# An antibody Fv against the strand face of a FeoA domain

The surface covered by the binder lay mostly on the β-strands of a FeoA domain protein from Clostridia. It offered aromatic and aliphatic side chains for packing, a patch of mostly small residues, and an arginine and an asparagine for polar bonds.

Target sequence: MKNIMKLSEVPVNYTAKIINNHLKGLPKQRLLDLGIIKGSKIYVLRKSAWGDPTAYFVKGTCIALRVEEANNIEVELWD

Starting antibody Fv: VH: EVQLVESGGGLVQPGGSLRLSCAASGFTLRSYIMHWVRQAPGKGLEWVASILAKVNIISYADSVKGRFTISADTSKNTAYLQMNSLRAEDTAVYYCARQDLRPGDGDDEPYYWGQGTLVTVSS VL: DIQMTQSPSSLSASVGDRVTITCRASQSIFSELAWYQQKPGKAPKLLIYSDTILQSGVPSRFSGSRSGTDFTLTISSLQPEDFATYYCQQFDILSFRWTFGQGTKVEIK

Co-folded model of the target and the binder:
């Protein structure tokens, strides 16, 4: 049984699979509009120079999520 | 130790094709960002394309999009640049370069460059 | 859209001079800037990466600094081996692109 963790806890250079998205409002709609849903694979590219936000590669595009946003996304390590 | 060796350059007529190779040793190419950069005679450096083979992230400069294809064969630890529909302005020395995804991890150079291979597009 | 403006395009200086080269880039929280030295017929040599970090083996007379969107390479006391062309290079993680400045040729006065 794989452990469920927050996306914000996934280290750089790892891929995770989205299990649940607990975001509300516009941040949630942004991810849905990009097709980022349960089962999507999301790769952690890099943290900014300040450690937040973090850049991710998902659904063919790079996006930035702040720690507050990534804390609301449950994942399991995939790779 | 770490080496990047470009090959495949040469003389080609306009409209022709060439495939450049960047053979890597001393590291696993799959886990690094690989870049192609070119420099026309007497001109500055121009980025061409990038690939991160591990997750298949690929990007191209606008000047080459649709004509050039970057790829990697991780079993051969080699990156490629397929160049089609070549033009005189593609004449340049082509360098491959490696970029570390995890800067600050100690002994690796964050950017490592090969010595280049010359492509001449001329009638 | 990342835009890079490097200045000056050339300069003349004497051994011992303080030389300053600037790059202005579009602001990005995921951009990193590097500086290279290139001599004719040679591959570029990395001097500075991550805006300000000196590459191992590069003399301490080279330094990089950042103020907002302005990045500066400084050579505190120019040496004969420093006559070369210098390039800034930005990596933007979100667009997954490198962009080079147009270069600065440093010539003997």
């Amino acid at each position: 049984m794989k452990n469920i963790m927050k996306l914000s806890e996934v280290p750089v250079n790892y891929t995770a699979k989205i299990i649940n998205n607990h975001l509300k409002g516009l941040p949630k709609q942004r991810l849905l509009d990009l097709g980022i849903i349960k089962g999507s694979k999301i790769y952690v590219l890099r943290k900014s120079a300040w450690g937040d936000p973090t850049a991710y590669f998902v659904k063919g595009t790079c996006i930035a999520l702040r720690v507050e946003e990534a804390n609301n996304i449950e994942v399991e390590l995939w790779d | 130790e770490v080496q990047l060796v470009e090959s495949g350059g040469g003389l080609v007529q306009p409209g022709g094709s060439l495939r450049l190779s960047c053979a890597a040793s001393g590291f696993t190419l799959r886990s690094y960002i690989m870049h192609w950069v070119r420099q026309a005679p007497g001109k500055g450096l121009e980025w061409v394309a990038s690939i991160l083979a591990k997750v298949n992230i690929i990007s191209y400069a606008d000047s080459v999009k649709g004509r050039f294809t970057i790829s990697a064969d991780t079993s051969k630890n080699t990156a490629y640049l397929q160049m089609n529909s070549l033009r005189a302005e593609d004449t340049a020395v082509y360098y491959c370069a490696r970029q570390d995804l995890r800067p600050g991890d100690g002994d690796d150079e964050p950017y490592y460059w090969g010595q280049g291979t010359l492509v001449t597009v001329s009638s | 859209d990342i835009q890079m403006t490097q200045s000056p395009s050339s300069l003349s200086a004497s051994v011992g001079d303080r030389v300053t080269i600037t790059c202005r880039a579009s602001q990005s929280i995921f951009s990193e800037l590097a500086w290279y030295q290139q001599k004719p017929g040679k591959a570029p040599k990395l001097l500075i990466y991550s805006d300000t970090i000196l590459q191992s083996g590069v003399p301490s007379r080279f330094s990089g600094s950042r103020s907002g969107t302005d990045f500066t390479l400084t050579i505190s006391s120019l040496q004969p081996e420093d006559f070369a062309t210098y390039y800034c290079q930005q990596f933007d993680i979100l667009s997954f692109r490198w962009t080079f400045g147009q270069g600065t040729k440093v010539e003997i006065k």

All structures and binding effects described here were computed, not measured, and may be mistaken. Residues are numbered sequentially along each chain, without an antibody numbering scheme. Each variant was made from the best design up to that point, called the parent sequence.

## The light-chain loops and their heavy-chain partners

The first variant changed heavy-chain Val55 to Phe, heavy-chain Pro103 to His and light-chain Ile93 to Asp. Val55 had rested on target Tyr43, Pro103 had grazed target Arg46, and Ile93 had covered target Leu45 and Ala55. Predicted affinity was far lower, and no reliable binding arrangement emerged. A carboxylate on a nonpolar patch was a plausible cause, though any of the replacements could have contributed.

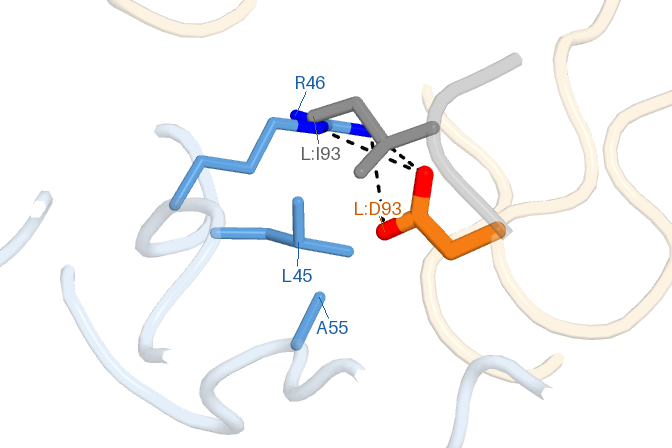
Light-chain Ile93 to Asp beside target Leu45, Arg46 and Ala55, with the old side chain gray, the new one orange and target residues blue. Only one of the repeated predictions is pictured each time, with dashes for its possible hydrogen bonds; the discussion ignores those that don't recur across predictions.

Next came heavy-chain Leu101 to Tyr with light-chain Ile29 to Val. The leucine had brushed target Tyr43 and Arg46, and the isoleucine had lain against target Pro53. The modelled interaction got stronger, and this variant became the parent sequence. Val29 kept the proline contact, Tyr101 lightly touched target Leu45 and Arg46, and heavy-chain Lys54 gained a hydrogen bond to target Asn13. These small differences did not reveal which replacement helped.

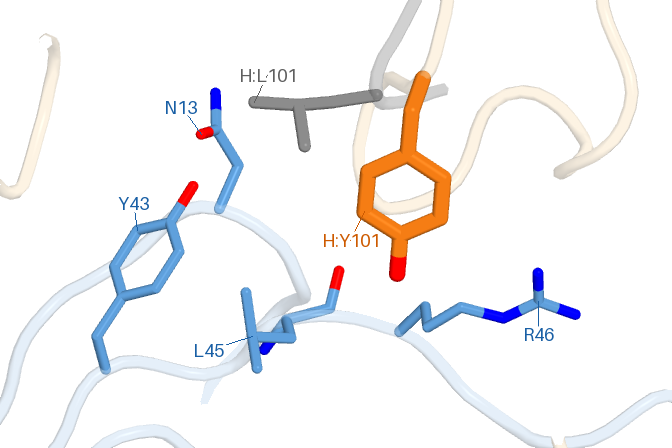
Heavy-chain Leu101 to Tyr near target Asn13, Tyr43, Leu45 and Arg46.

Heavy-chain Ile57 to Pro and Asp107 to Ser were then combined with light-chain Phe30 to Ile. Ile57 had contacted target Leu45 and Phe57, while Asp107 had no lasting partner on the target. Phe30 had spanned target Ser48, Pro53, Thr54, Ala55 and Ala64. The combination was computed to be strongly unfavorable, leaving the Fv's placement uncertain. Isoleucine may have been a poor substitute for a broad ring, and proline may have distorted CDR-H2.

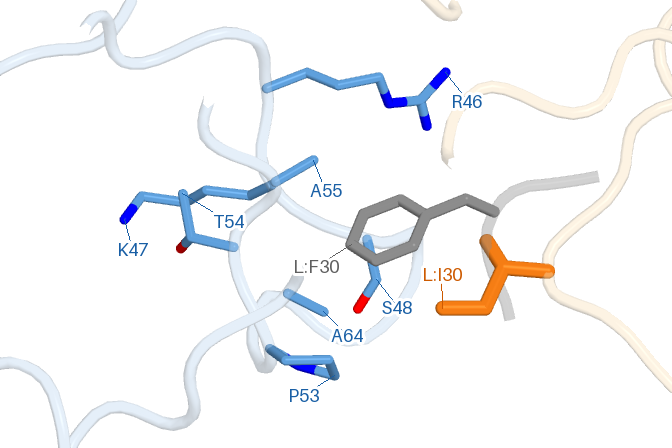
Light-chain Phe30 to Ile, overlaid on the parent pose, with target Ser48, Pro53, Ala55 and Ala64.

Another variant carried heavy-chain Leu52 to Trp, heavy-chain Lys54 to Ser and light-chain Val29 to Arg. Leu52 had skimmed target Leu45, Lys54 had hydrogen-bonded to and packed against target Asn13, and Val29 had met target Pro53. The set was predicted to impair binding severely, and it yielded no dependable complex. Crowding by two larger side chains and loss of the lysine's reach were both possible reasons.

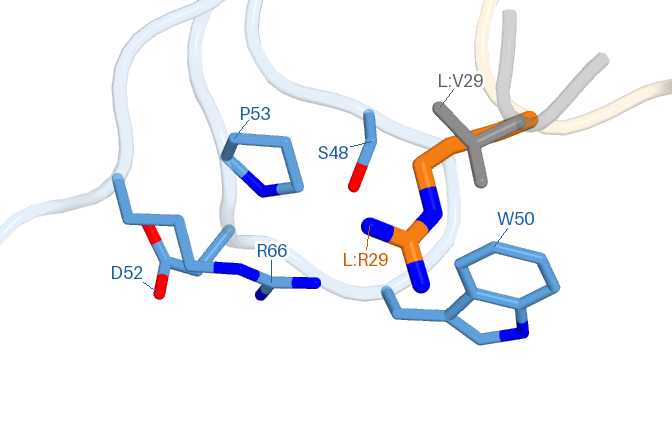
Light-chain Val29 to Arg near target Trp50, Asp52, Pro53 and Arg66.

## The CDR3 loops around target Leu45 and Arg46

Heavy-chain Asp100 to Ser, heavy-chain Pro110 to Tyr and light-chain Ser95 to Leu altered three residues that had made no persistent contact with the target. Predicted affinity was higher, and all three entered the parent sequence.

The Ser100 backbone and Tyr110 now hydrogen-bonded to target Arg46, which had formed a salt bridge with light-chain Glu32 from the start. Leu95 remained unengaged. Elsewhere, heavy-chain Leu52 settled against target Tyr43, and light-chain Val29 lost its packing with target Pro53. Fuller hydrogen bonding of the arginine probably helped, although no replacement was tested alone.

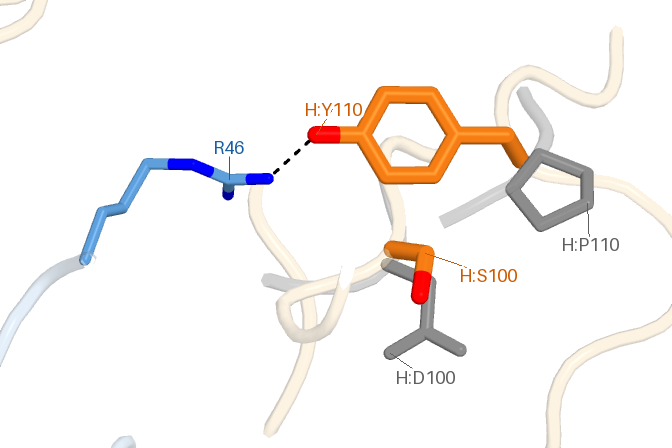
Heavy-chain Asp100 to Ser and Pro110 to Tyr around target Arg46, with the earlier binder overlaid on the variant's pose.

Light-chain Phe96 to Tyr added a hydroxyl to a ring that had only grazed target Leu45. The modelled interaction got much weaker. Tyrosine made the same glancing touch, so the contacts did not explain the loss.

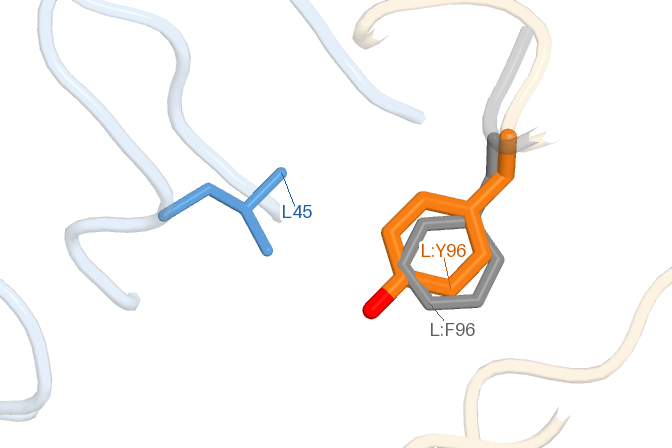
Light-chain Phe96 to Tyr beside target Leu45.

## CDR-H2 and the aromatic contacts

Heavy-chain Val55 to Leu was paired with heavy-chain Tyr101 to Thr. In the parent sequence, Val55 sat against target Tyr43 and Phe57, and Tyr101 now leaned on target Asn13. The pair was computed to be highly unfavorable. Leu55 kept both aromatic partners, but Thr101 only brushed the target. Heavy-chain Arg102 gained contact with Asn13, while heavy-chain Lys54 lost its bond to that residue's backbone. Disruption around the asparagine may have accounted for the decline.

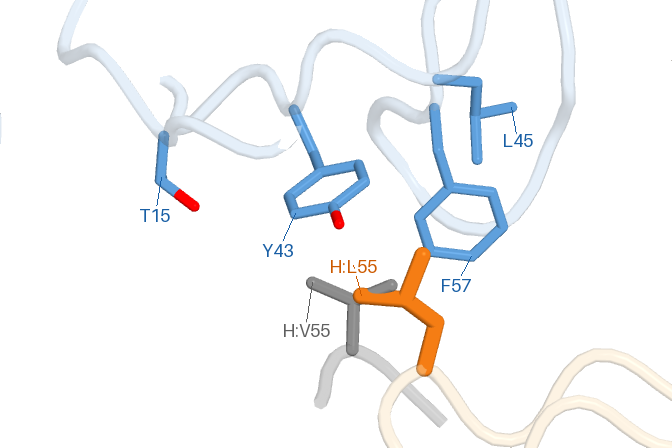
Heavy-chain Val55 to Leu with target Thr15, Tyr43, Leu45 and Phe57.

Heavy-chain Val55 to Trp and Ile57 to Trp enlarged two residues that had together covered target Tyr43 and Phe57. Predicted affinity was much lower. Both tryptophans reached target Leu45, and Trp57 also reached target Cys62, but the Fv shifted. Heavy-chain Leu52 left Tyr43, and heavy-chain Lys54 and Ser100 lost their hydrogen bonds to the target. The added packing apparently came at the expense of the existing fit.

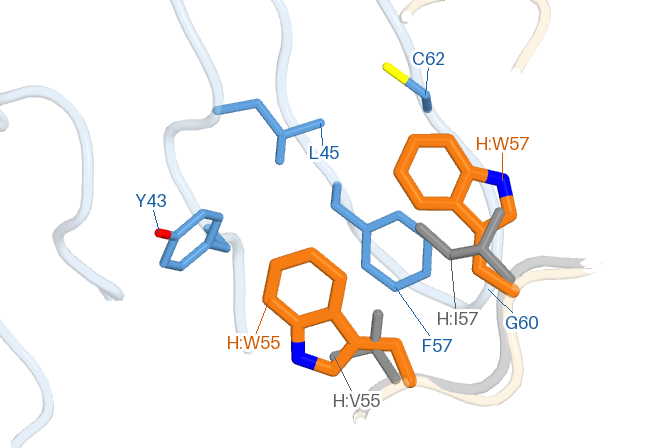
Heavy-chain Val55 to Trp and Ile57 to Trp near target Tyr43, Leu45, Phe57 and Cys62, with the earlier binder overlaid on the variant's pose.

Heavy-chain Leu52 to Arg came with light-chain Phe30 to Tyr and Phe96 to Asn. Leu52 had rested on target Tyr43, Phe30 had covered its patch, now including target Lys47, and Phe96 had skimmed target Leu45. The variant was predicted to impair binding greatly and could not be placed with confidence. Each replacement added polar groups at a nonpolar contact, where shedding water may have been costly.

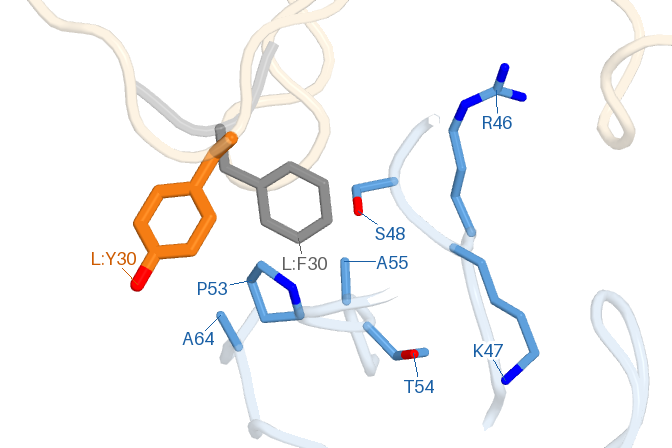
Light-chain Phe30 to Tyr among target Lys47, Ser48, Pro53, Ala55 and Ala64.

The same rings were changed again, light-chain Phe30 to Val and Phe96 to Leu, alongside heavy-chain Lys54 to Arg. The lysine had bonded to the backbone of target Asn13. The modelled interaction became far weaker, with no trustworthy pose. Since charge and nonpolar character were preserved, side-chain size and shape probably mattered.

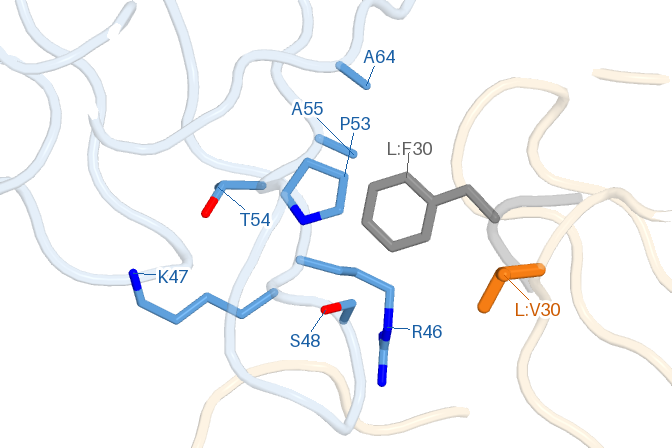
Light-chain Phe30 to Val, overlaid on the parent pose, with target Ser48, Pro53, Thr54 and Ala55.

Heavy-chain Leu52 to Glu was tried alone, at the contact with target Tyr43. It was computed to be very unfavorable, and the complex was no longer well defined. A carboxylate presumably could not reproduce leucine's nonpolar packing against the ring.

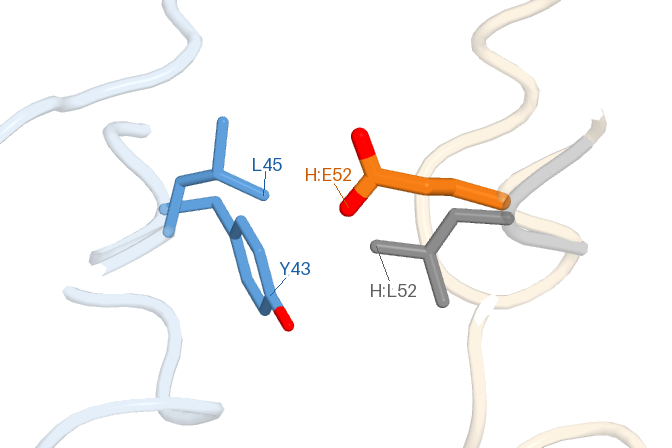
Heavy-chain Leu52 to Glu, overlaid on the parent pose, beside target Tyr43 and Leu45.

## CDR-H3 and the patch beneath CDR-L1

Heavy-chain Pro103 to Ala changed a CDR-H3 residue that had no stable contact with the target. It was predicted to improve binding and was carried into the parent sequence. Alanine made no lasting contact either. Relief of proline's backbone constraint may have suited the loop, but the contacts offered no explanation.

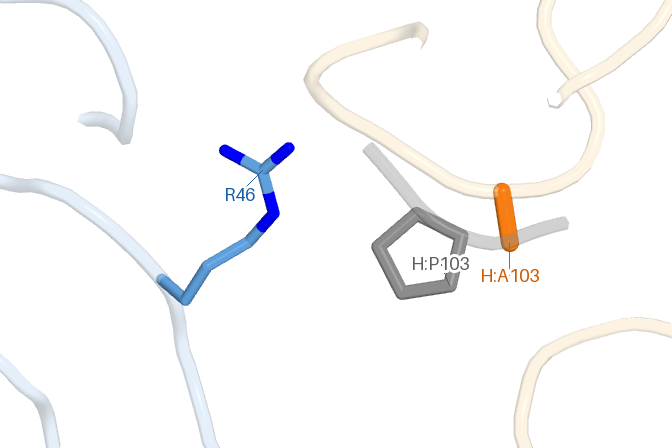
Heavy-chain Pro103 to Ala, shown with target Arg46.

Heavy-chain Tyr101 to Leu restored the starting residue in place of the ring lying against target Asn13. Predicted affinity fell sharply. Leucine gave up that packing, although its backbone bonded to target Arg46 and heavy-chain Lys54 gained a bond to Asn13. The tyrosine therefore seemed worth more than these hydrogen bonds.

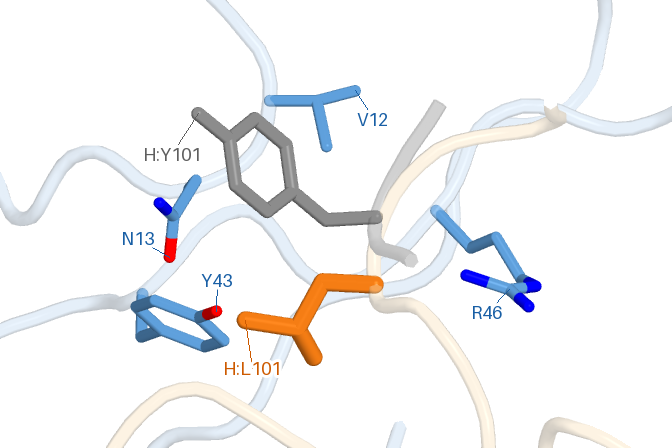
Heavy-chain Tyr101 to Leu near target Val12, Asn13, Tyr43 and Arg46.

Heavy-chain Tyr101 to Ile accompanied light-chain Phe30 to Met and Leu94 to Arg. Tyr101 had contacted target Asn13, Phe30 its usual patch, and Leu94 target Cys62, Ile63 and Ala64. The modelled interaction weakened greatly. Ile101 retained the asparagine contact and added a backbone bond to target Arg46, but Met30 lost target Lys47 and Ala64, and Arg94 kept only Cys62. Reduced light-chain packing was a likely contributor.

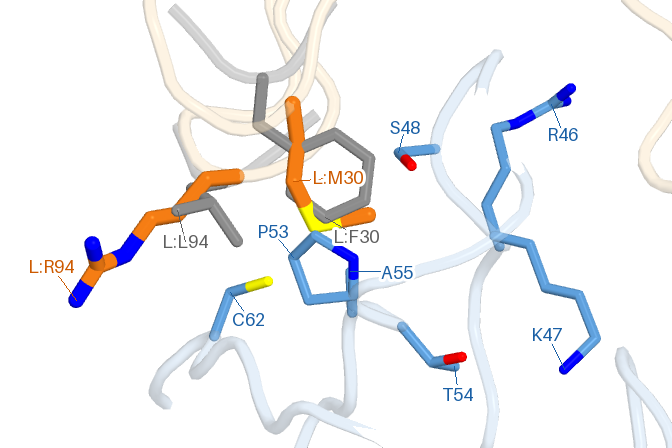
Light-chain Phe30 to Met and Leu94 to Arg with target Lys47, Pro53, Ala55 and Cys62.

Heavy-chain Tyr101 to Phe and light-chain Phe30 to Gln again altered the residues on target Asn13 and the patch around target Pro53. Together they were predicted to impair binding severely. Phe101 packed against target Val12 and Asn13, and its backbone bonded to target Arg46, whereas Gln30 only skimmed target Ser48, Pro53 and Ala64. Loss of the light-chain ring seemed the likelier cause, though the missing tyrosine hydroxyl could not be excluded.

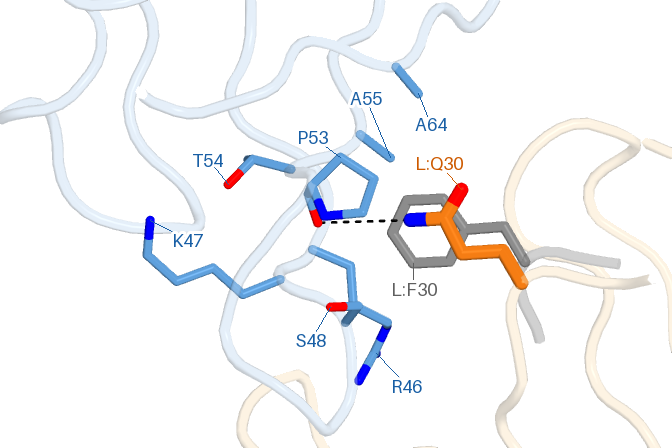
Light-chain Phe30 to Gln near target Ser48, Pro53 and Ala64.

## The interface as a whole

The best design was the variant that introduced heavy-chain Pro103 to Ala. It also carried heavy-chain Asp100 to Ser, Leu101 to Tyr and Pro110 to Tyr, with light-chain Ile29 to Val and Ser95 to Leu. Its predicted affinity was far higher than that of the starting Fv, and its interface was modelled with confidence.

Final sequence: VH: EVQLVESGGGLVQPGGSLRLSCAASGFTLRSYIMHWVRQAPGKGLEWVASILAKVNIISYADSVKGRFTISADTSKNTAYLQMNSLRAEDTAVYYCARQSYRAGDGDDEYYYWGQGTLVTVSS VL: DIQMTQSPSSLSASVGDRVTITCRASQSVFSELAWYQQKPGKAPKLLIYSDTILQSGVPSRFSGSRSGTDFTLTISSLQPEDFATYYCQQFDILLFRWTFGQGTKVEIK

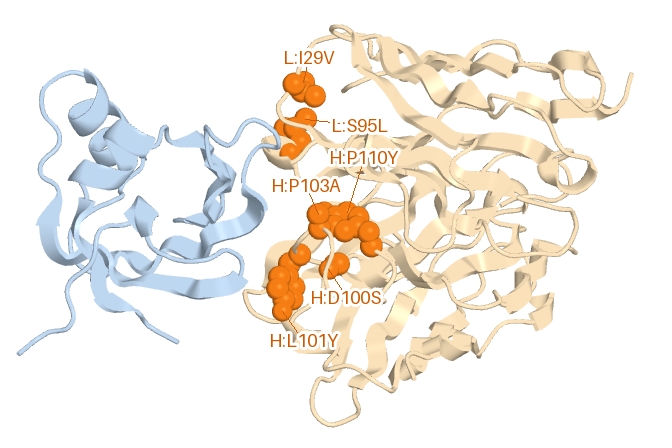
The final complex, with the target pale blue, the binder pale orange and side chains that differ from the start as orange spheres.

The predictions favored nonpolar packing across the strands. On the light chain, this meant Phe30 over the patch around target Pro53, Leu94 along target Cys62 to Ala64, and Phe96 against target Leu45. Every variant lacking Phe30 fared far worse, though each also carried other replacements. On the heavy chain, it meant modest aliphatic residues at 52, 55 and 57 against target Tyr43 and Phe57.

The polar sites favored a mixture of bonding and packing. Target Arg46 took a salt bridge from light-chain Glu32, hydrogen bonds with heavy-chain Tyr110 and the Ser100 backbone, and packing from light-chain Phe91 and Ile93. Target Asn13 was met by a hydrogen bond from heavy-chain Lys54 and the ring of heavy-chain Tyr101. Nearby, alanine was preferred to proline at heavy-chain 103.

The predictions argued against charges or hydroxyls at the nonpolar contacts, smaller substitutes for the rings, and enough bulk in CDR-H2 to shift the Fv.